Mutations in a nanobody designed against a HicB-like antitoxin

The target was a HicB-like antitoxin domain-containing protein from Pseudomonadota.

Target sequence: MKAFALAIYKDADNPTYGVVVPDVPGCYPCGDTIEAAIEDSKAAIKAHIEFMLENDLEVDLTTHSIEELRANADYADAIAWGIAEIDESNLSAKQTRFNVSWPEYLLAQVDRYAAENHDTRSGFLAKAALAEIERKTKAAI

Starting nanobody, numbered sequentially along the chain: QLQLVESGGGLVQAGGSMRLSCAASRNISNYDLGWHRQAPGKQRELVAKIFDGGTYYADSVKGRFTISRDNTKNTVYLQMNSLKVEDTAVYYCAAILPRGYKWYWGQGTQVTVSS

Modelled complex:
């Protein structure tokens, strides 16, 4: 699960609430109410990320807190802030296959863990790789 | 302030084609641009957008609709082909200043697809 901050805007001459998603540039959800705009943000972020993955564009799912983002003057006119949670494991993305050479004992451990947790070899390995990438990225600050 | 005016809507038979235009009052080269639609009793939904990463289309219109822009004419277009009855809606042009968080909407143009 990733929590994306939402900067919510309403201009007097605008019939809708607009949303900027600072961590997903080019994603602009909206709605007739704040609640509708937040709900639209969940679908819009998922669709935008799936579009980028489908087109082999670089996807950076690094997120920032509302506290960090509110300090940026670019968002000073936001009237409210919200959160949209996205389950990365539910993203529809282009699949590819590749081969690896691994020690048999390690692969057996992976397969046993995945089976015990209602997962697949490929599903578990993808989650593990994402977790390690995220850990290394945070440590580089 | 940016003003947006849609045109080109009307009545069309299913399977037909129609092109919507959105004239902007100012230069649009720095804006992300989109078309949304709203059918009776439904929420406004994104149909297509142009941004730095390319063009995006909703699944319901992919392969049938094409968004484009002409920055020299300050105009954004929506080419709609193979129209279906479910495409009947008011179509709205949108422009968003990416770093400025400023949203602009047009007044809308009615598209009615008859069977």
């Amino acid at each position: 699960m990733k929590a994306f901050a939402l900067a919510i805007y309403k201009d007097a001459d605008n019939p809708t609430y607009g949303v900027v998603v600072p961590d997903v540039p080019g994603c602009y959800p909206c709605g007739d109410t704040i609640e509708a705009a937040i709900e639209d943000s969940k679908a819009a972020i998922k669709a935008h990320i799936e579009f980028m993955l489908e087109n082999d564009l670089e996807v950076d799912l690094t997120t920032h807190s509302i506290e960090e983002l509110r300090a940026n003057a670019d968002y000073a006119d936001a009237i409210a802030w919200g959160i949209a949670e996205i389950d990365e494991s539910n993203l529809s993305a282009k699949q590819t296959r590749f081969n690896v050479s691994w020690p048999e004992y390690l692969l057996a451990q992976v397969d046993r863990y995945a089976a015990e947790n209602h997962d697949t070899r490929s599903g578990f390995l993808a989650k593990a790789a994402l977790a390690e990438i995220e850990r290394k990225t945070k440590a580089a600050i | 302030q940016l003003q947006l005016v849609e045109s080109g809507g009307g009545l069309v038979q299913a399977g037909g084609s129609m092109r919507l235009s959105c004239a902007a009052s100012r230069n649009i080269s720095n804006y992300d641009l989109g078309w949304h639609r709203q059918a009776p009793g439904k929420q406004r939904e994104l149909v297509a957008k142009i941004f730095d990463g390319g063009t995006y289309y909703a699944d319901s219109v992919k392969g049938r609709f094409t968004i484009s822009r002409d920055n020299t004419k300050n105009t954004v277009y929506l080419q709609m082909n193979s129209l279906k009855v479910e495409d009947t809606a008011v179509y709205y042009c949108a422009a968003i200043l990416p770093r400025g968080y400023k949203w602009y909407w047009g007044q809308g143009t009615q598209v009615t697809v008859s069977s």

Binding was never measured, and every structure and outcome described here was a computed prediction.

The first design introduced p.Lys102Phe into the binder's CDR3, and the predicted consequence for complex formation was a large loss. Lys102 had formed a salt bridge with target Asp11, whereas the mutant could not be placed on the target with confidence. Phenylalanine cannot pair with a carboxylate in that way, so the missing charge was a likely cause. The starting nanobody remained the parent sequence, the best so far and the basis for the next design.

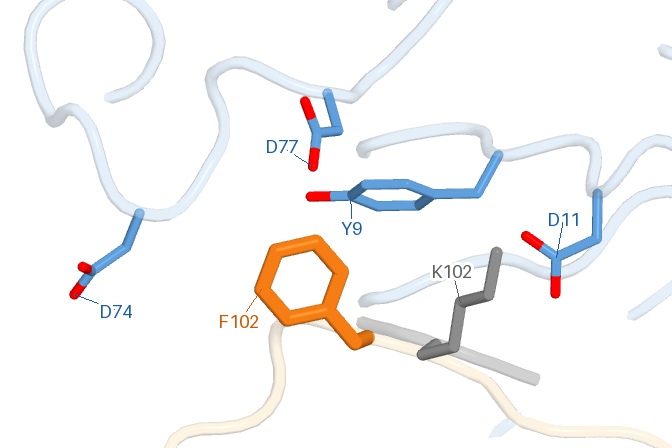
The p.Lys102Phe site, with the old side chain in gray, the new one in orange, and target Tyr9, Asp11, Asp74 and Asp77 in blue. Throughout, dashed lines are the polar contacts of just the one model drawn; a bond that most other predictions lack is treated as absent in the text.

Our calculations indicated that p.Tyr101Thr, one residue earlier in CDR3, strongly disfavored complex formation. The tyrosine had rested against target Tyr9, Val20 and Asp74, and with threonine no reliable binding mode emerged. A short, beta-branched side chain may have given up that packing without offering a loop shape that compensated.

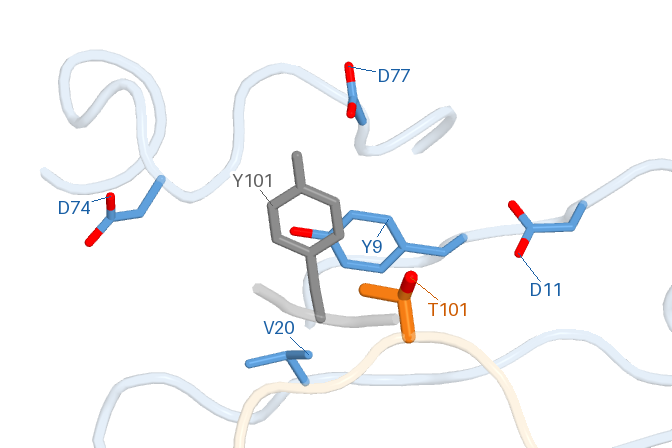
The p.Tyr101Thr mutation beside target Tyr9, Asp11, Val20, Asp74 and Asp77.

When the binder took on p.Lys49Thr/p.Trp103Leu, the result was a loss of predicted binding. In CDR2, Lys49 had hydrogen-bonded to target His48 and the backbone of target Gly26, while Trp103 in CDR3 had covered target Gly18 and Tyr28. The mutant's position was uncertain. Threonine probably lacked the reach of lysine, and leucine the flat face of tryptophan, but their effects could not be separated.

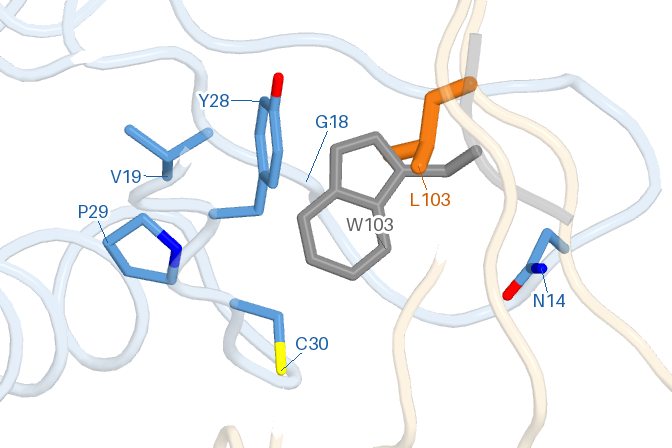
The p.Trp103Leu mutation among target Asn14, Gly18, Val19, Tyr28, Pro29 and Cys30.

For p.Tyr56Trp/p.Pro98Asp, the computed effect on complex formation was a loss. Tyr56 in CDR2 had lain against the target's helical residues Ala47 and Phe51, and Pro98 in CDR3 had only grazed target Tyr28. No dependable complex was obtained. Either the bulkier ring or the exchange of a rigid proline for a charged residue could have been responsible.

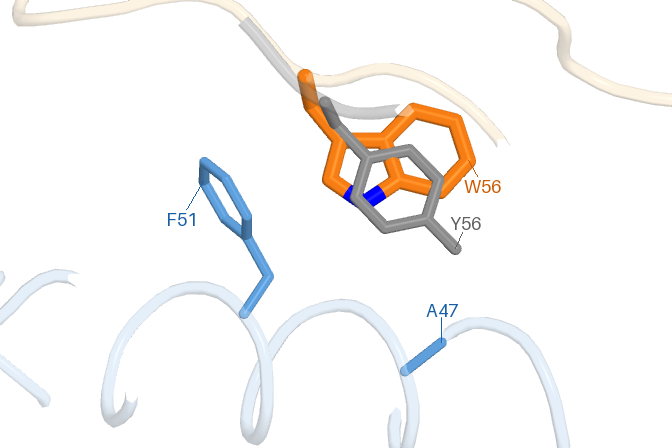
The p.Tyr56Trp mutation next to target Ala47 and Phe51.

The calculations showed p.Gly53Thr/p.Trp103Met to be highly unfavorable to binding. Gly53 in CDR2 had made only glancing contact with target Phe51 and Leu57, and the mutant had no well-defined placement. Flexible methionine may have been a poor substitute for the ring over target Gly18 and Tyr28, although threonine could also have strained a turn that relied on glycine.

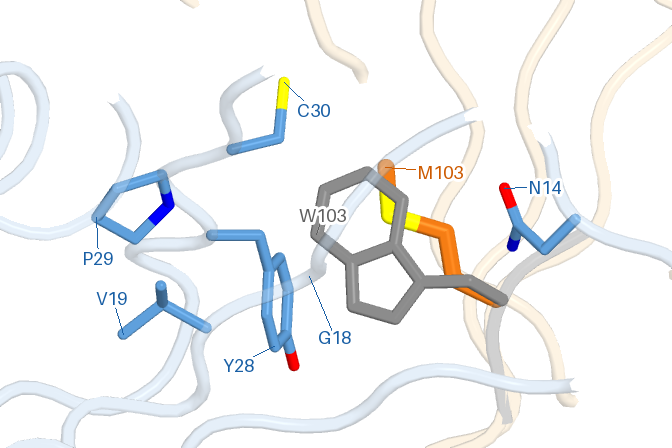
The p.Trp103Met mutation, laid onto the earlier design's pose, near target Gly18, Val19 and Tyr28.

Giving the binder p.Trp103Val alone brought a large drop in predicted binding. The packing against target Gly18 and Tyr28 gave way to an unresolved interface. This design isolated binder position 103 and suggested that hydrophobicity was not enough there, since valine could span little of the surface that tryptophan had covered.

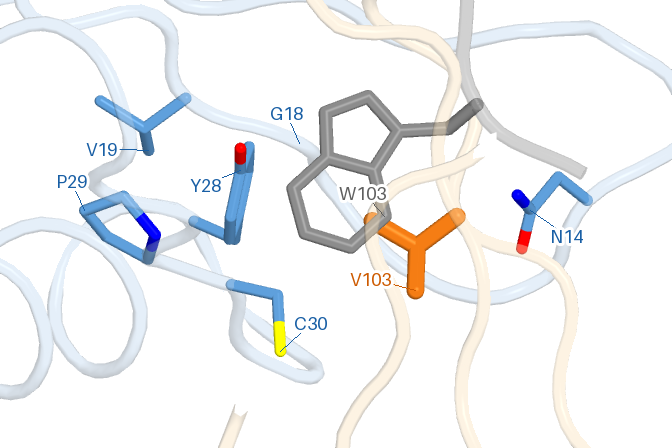
The p.Trp103Val mutation with target Gly18, Val19, Tyr28 and their neighbors.

The modelled consequence of p.Trp103Gln was a severe loss of complex formation. Glutamine retained a side-chain hydrogen-bond donor, yet no convincing arrangement on the target was found. Its polar amide presumably could not replace an aromatic face against target Gly18 and Tyr28.

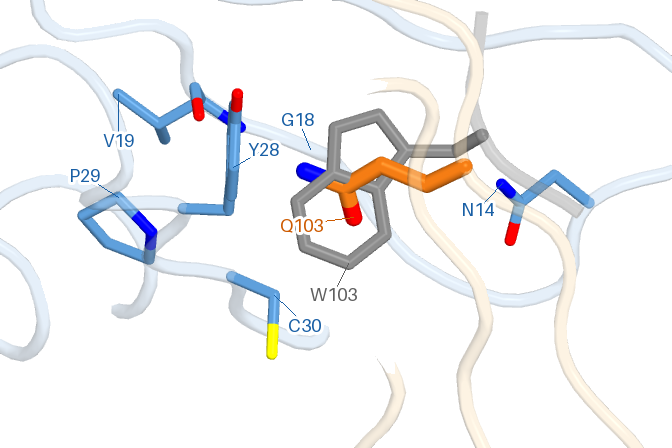
The p.Trp103Gln mutation in the region of target Gly18, Val19 and Tyr28.

Our calculations indicated that p.Arg99Tyr, in CDR3, weighed heavily against binding. Arg99 had only brushed target Asp74, yet the mutant could not be positioned reliably. So slight a contact did not explain the result, though longer-range attraction to the acidic target surface might have mattered.

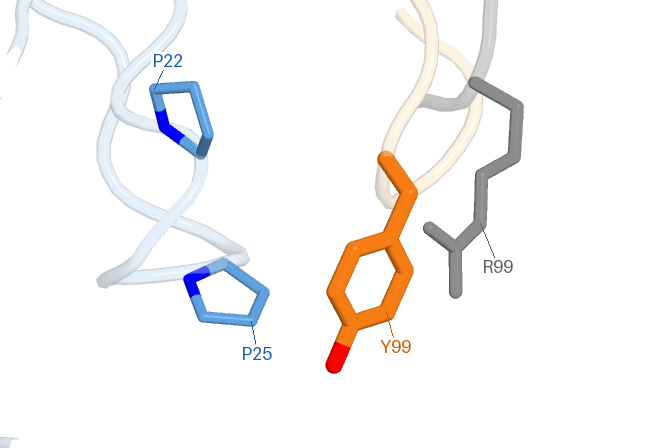
The p.Arg99Tyr mutation with target Pro22 and Pro25.

With p.Leu97Pro, also in CDR3, the binder was expected to bind far less well. Leu97 had no persistent contact with the target and the mutant's orientation was unclear, so the contacts offered no explanation. Proline restricts the backbone and removes an amide hydrogen, which may have distorted the loop at this point.

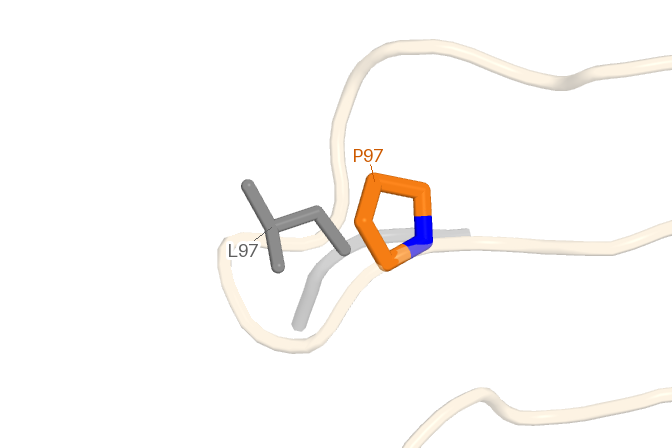
The p.Leu97Pro mutation, with no target residue close enough to be drawn.

The CDR2 pair p.Lys49Val/p.Gly53Tyr had a large predicted cost for complex formation. Valine could not reproduce the lysine's hydrogen bonds to target Gly26 and His48, and tyrosine added bulk near target Phe51 and Leu57. No trustworthy complex resulted. Both designs lacking Lys49 had fared poorly, but each carried a second mutation, so the lysine's importance remained an inference.

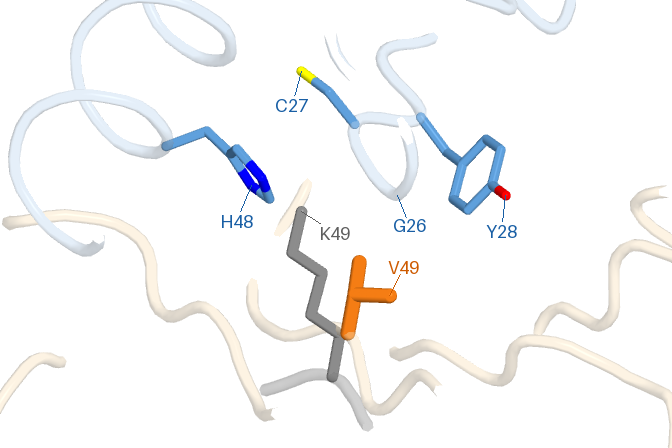
The p.Lys49Val mutation near target Gly26, Cys27, Tyr28 and His48.

By our calculations, p.Tyr56Arg disfavored complex formation. Arginine still lay against target Ala47 and Phe51, but elsewhere binder Asp32 lost its hydrogen bond to target Tyr28. A charged group probably suited this nonpolar patch less well and may have shifted the binder. The parent sequence was still the starting nanobody.

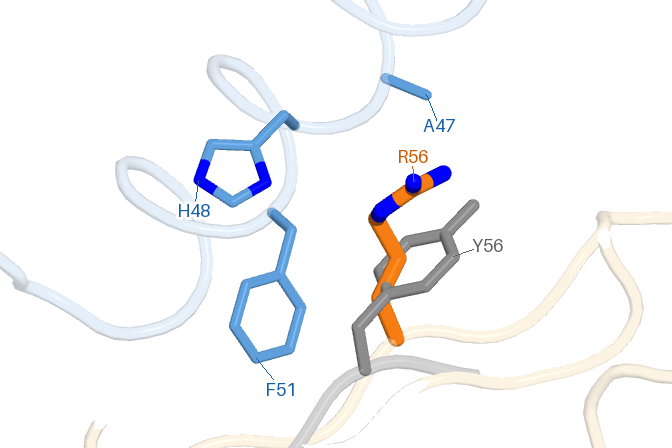
The p.Tyr56Arg mutation beside target Ala47, His48 and Phe51.

When the binder took on p.Tyr56Phe, the result was an improvement in predicted binding. Phenylalanine kept the same partners, target Ala47 and Phe51, so no new contact accounted for the gain. Removing the hydroxyl plausibly made the ring a better match for a nonpolar surface without adding bulk. This design became the parent sequence.

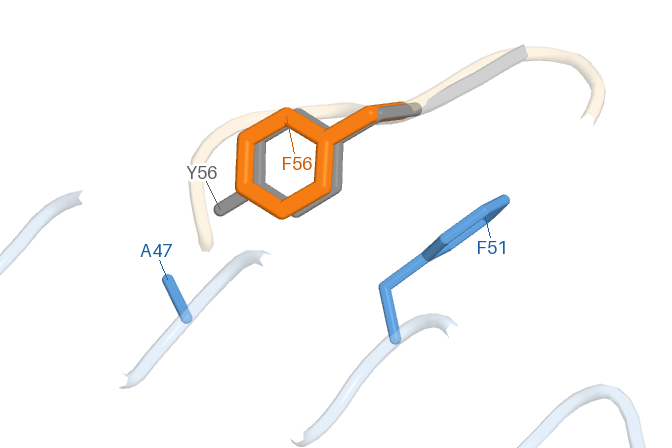
The p.Tyr56Phe mutation beside target Ala47 and Phe51.

For p.Thr55Pro/p.Tyr101Gly, the computed consequence for complex formation was a gain. In CDR2, Pro55 skimmed target Phe51 much as threonine had. Binder position 101 gave up its packing against target Tyr9, Val20, Asp74 and Tyr75 and made a backbone hydrogen bond to that Tyr9 instead. Binder Trp103 also gained contact with target Tyr9, and framework Arg44 formed hydrogen bonds to target Asn14 and Thr16. Glycine may have let CDR3 settle in a way that threonine at 101 had not, but Pro55 could have contributed by stiffening CDR2. Both mutations entered the parent sequence.

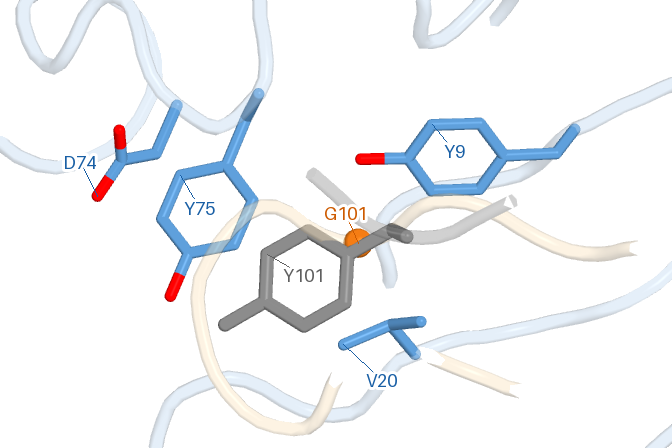
The p.Tyr101Gly mutation among target Tyr9, Val20, Asp74 and Tyr75.

Our calculations indicated that p.Trp103Phe was roughly neutral toward complex formation. Phenylalanine preserved the packing against target Tyr9, Gly18, Val19 and Tyr28 but lost the tryptophan's hydrogen bond to the backbone of target Val19. An aromatic face therefore seemed more important than that bond, although the nonaromatic replacements had been tried in an earlier parent sequence. Trp103 was retained.

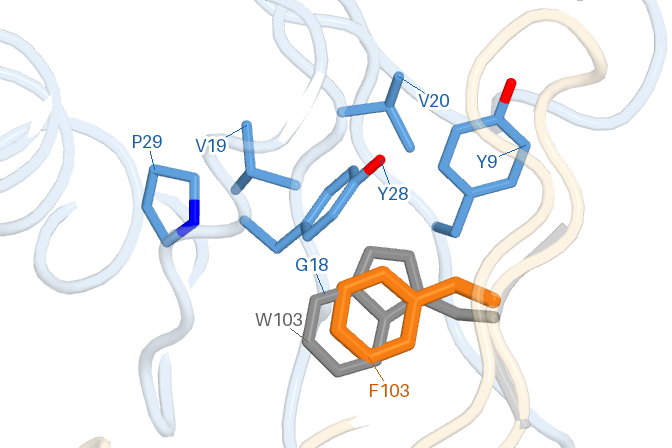
The p.Trp103Phe mutation with target Tyr9, Gly18, Val19, Val20, Tyr28 and Pro29.

Giving the binder p.Gly101Pro improved its predicted binding. The glycine's backbone hydrogen bond to target Tyr9 was replaced by packing of the proline ring against target Tyr9, Val20 and Tyr75. Proline probably restored some nonpolar contact while holding a suitable turn. Taken with the threonine and glycine designs, this suggested that backbone shape counted for more than side-chain size here. The mutation was kept.

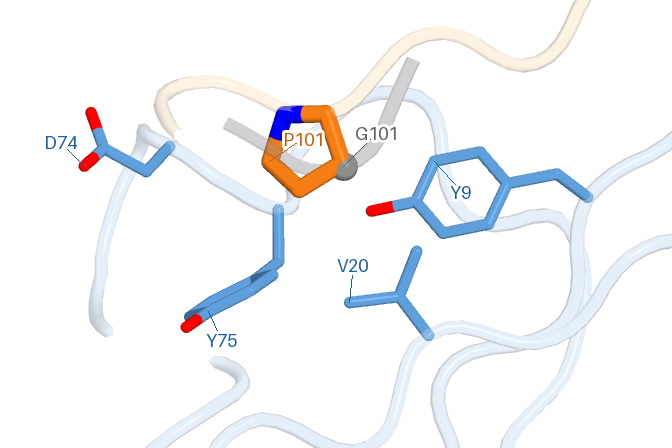
The p.Gly101Pro mutation among target Tyr9, Val20, Asp74 and Tyr75.

The best design overall carried p.Thr55Pro/p.Tyr56Phe/p.Tyr101Pro relative to the starting nanobody. It was predicted to bind far better than the start, and its interface was modelled with confidence.

Final sequence: QLQLVESGGGLVQAGGSMRLSCAASRNISNYDLGWHRQAPGKQRELVAKIFDGGPFYADSVKGRFTISRDNTKNTVYLQMNSLKVEDTAVYYCAAILPRGPKWYWGQGTQVTVSS

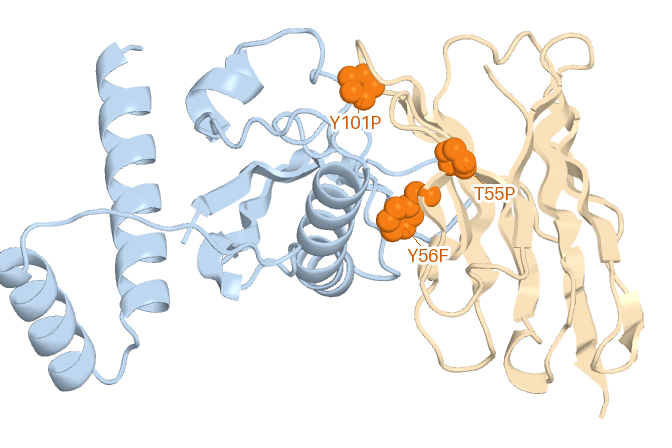
The whole final complex, with the target in pale blue, the binder in pale orange and the side chains that differ from the start as orange spheres.

The predictions favored an aromatic residue at binder position 103, either tryptophan or phenylalanine, over target Gly18, Val19 and Tyr28. That tyrosine was also engaged by binder Ile96 and hydrogen-bonded by binder Asp32. At binder position 101, proline did best against target Tyr9, Val20 and Tyr75. Beside it, the predictions favored keeping the positive Lys102, whose salt bridge was to target Asp11 at the start and target Asp77 at the end.

On the target helix, the preferred arrangement was nonpolar and aromatic, with binder Phe56 against target Ala47 and Phe51, and binder Phe51 against target His48 and Phe51 as well as the loop residue Gly26. Binder Lys49 supplied a long hydrogen-bond donor to target Gly26 and His48, while the contribution of binder Pro55 was never isolated. The framework added contacts that no mutation tested: binder Gln38 and Gln43 hydrogen-bonded to target Asp32, and binder Arg44, Trp105 and Gly106 together engaged target Asp11, Asn14, Thr16 and Cys30.

Within the binder, the predictions argued against nonaromatic residues at 103, arginine at 56, threonine at 101 and phenylalanine at 102. They also favored leaving Leu97 and Arg99 in place, since the replacements tried at these CDR3 positions were very costly despite little or no direct contact with the target.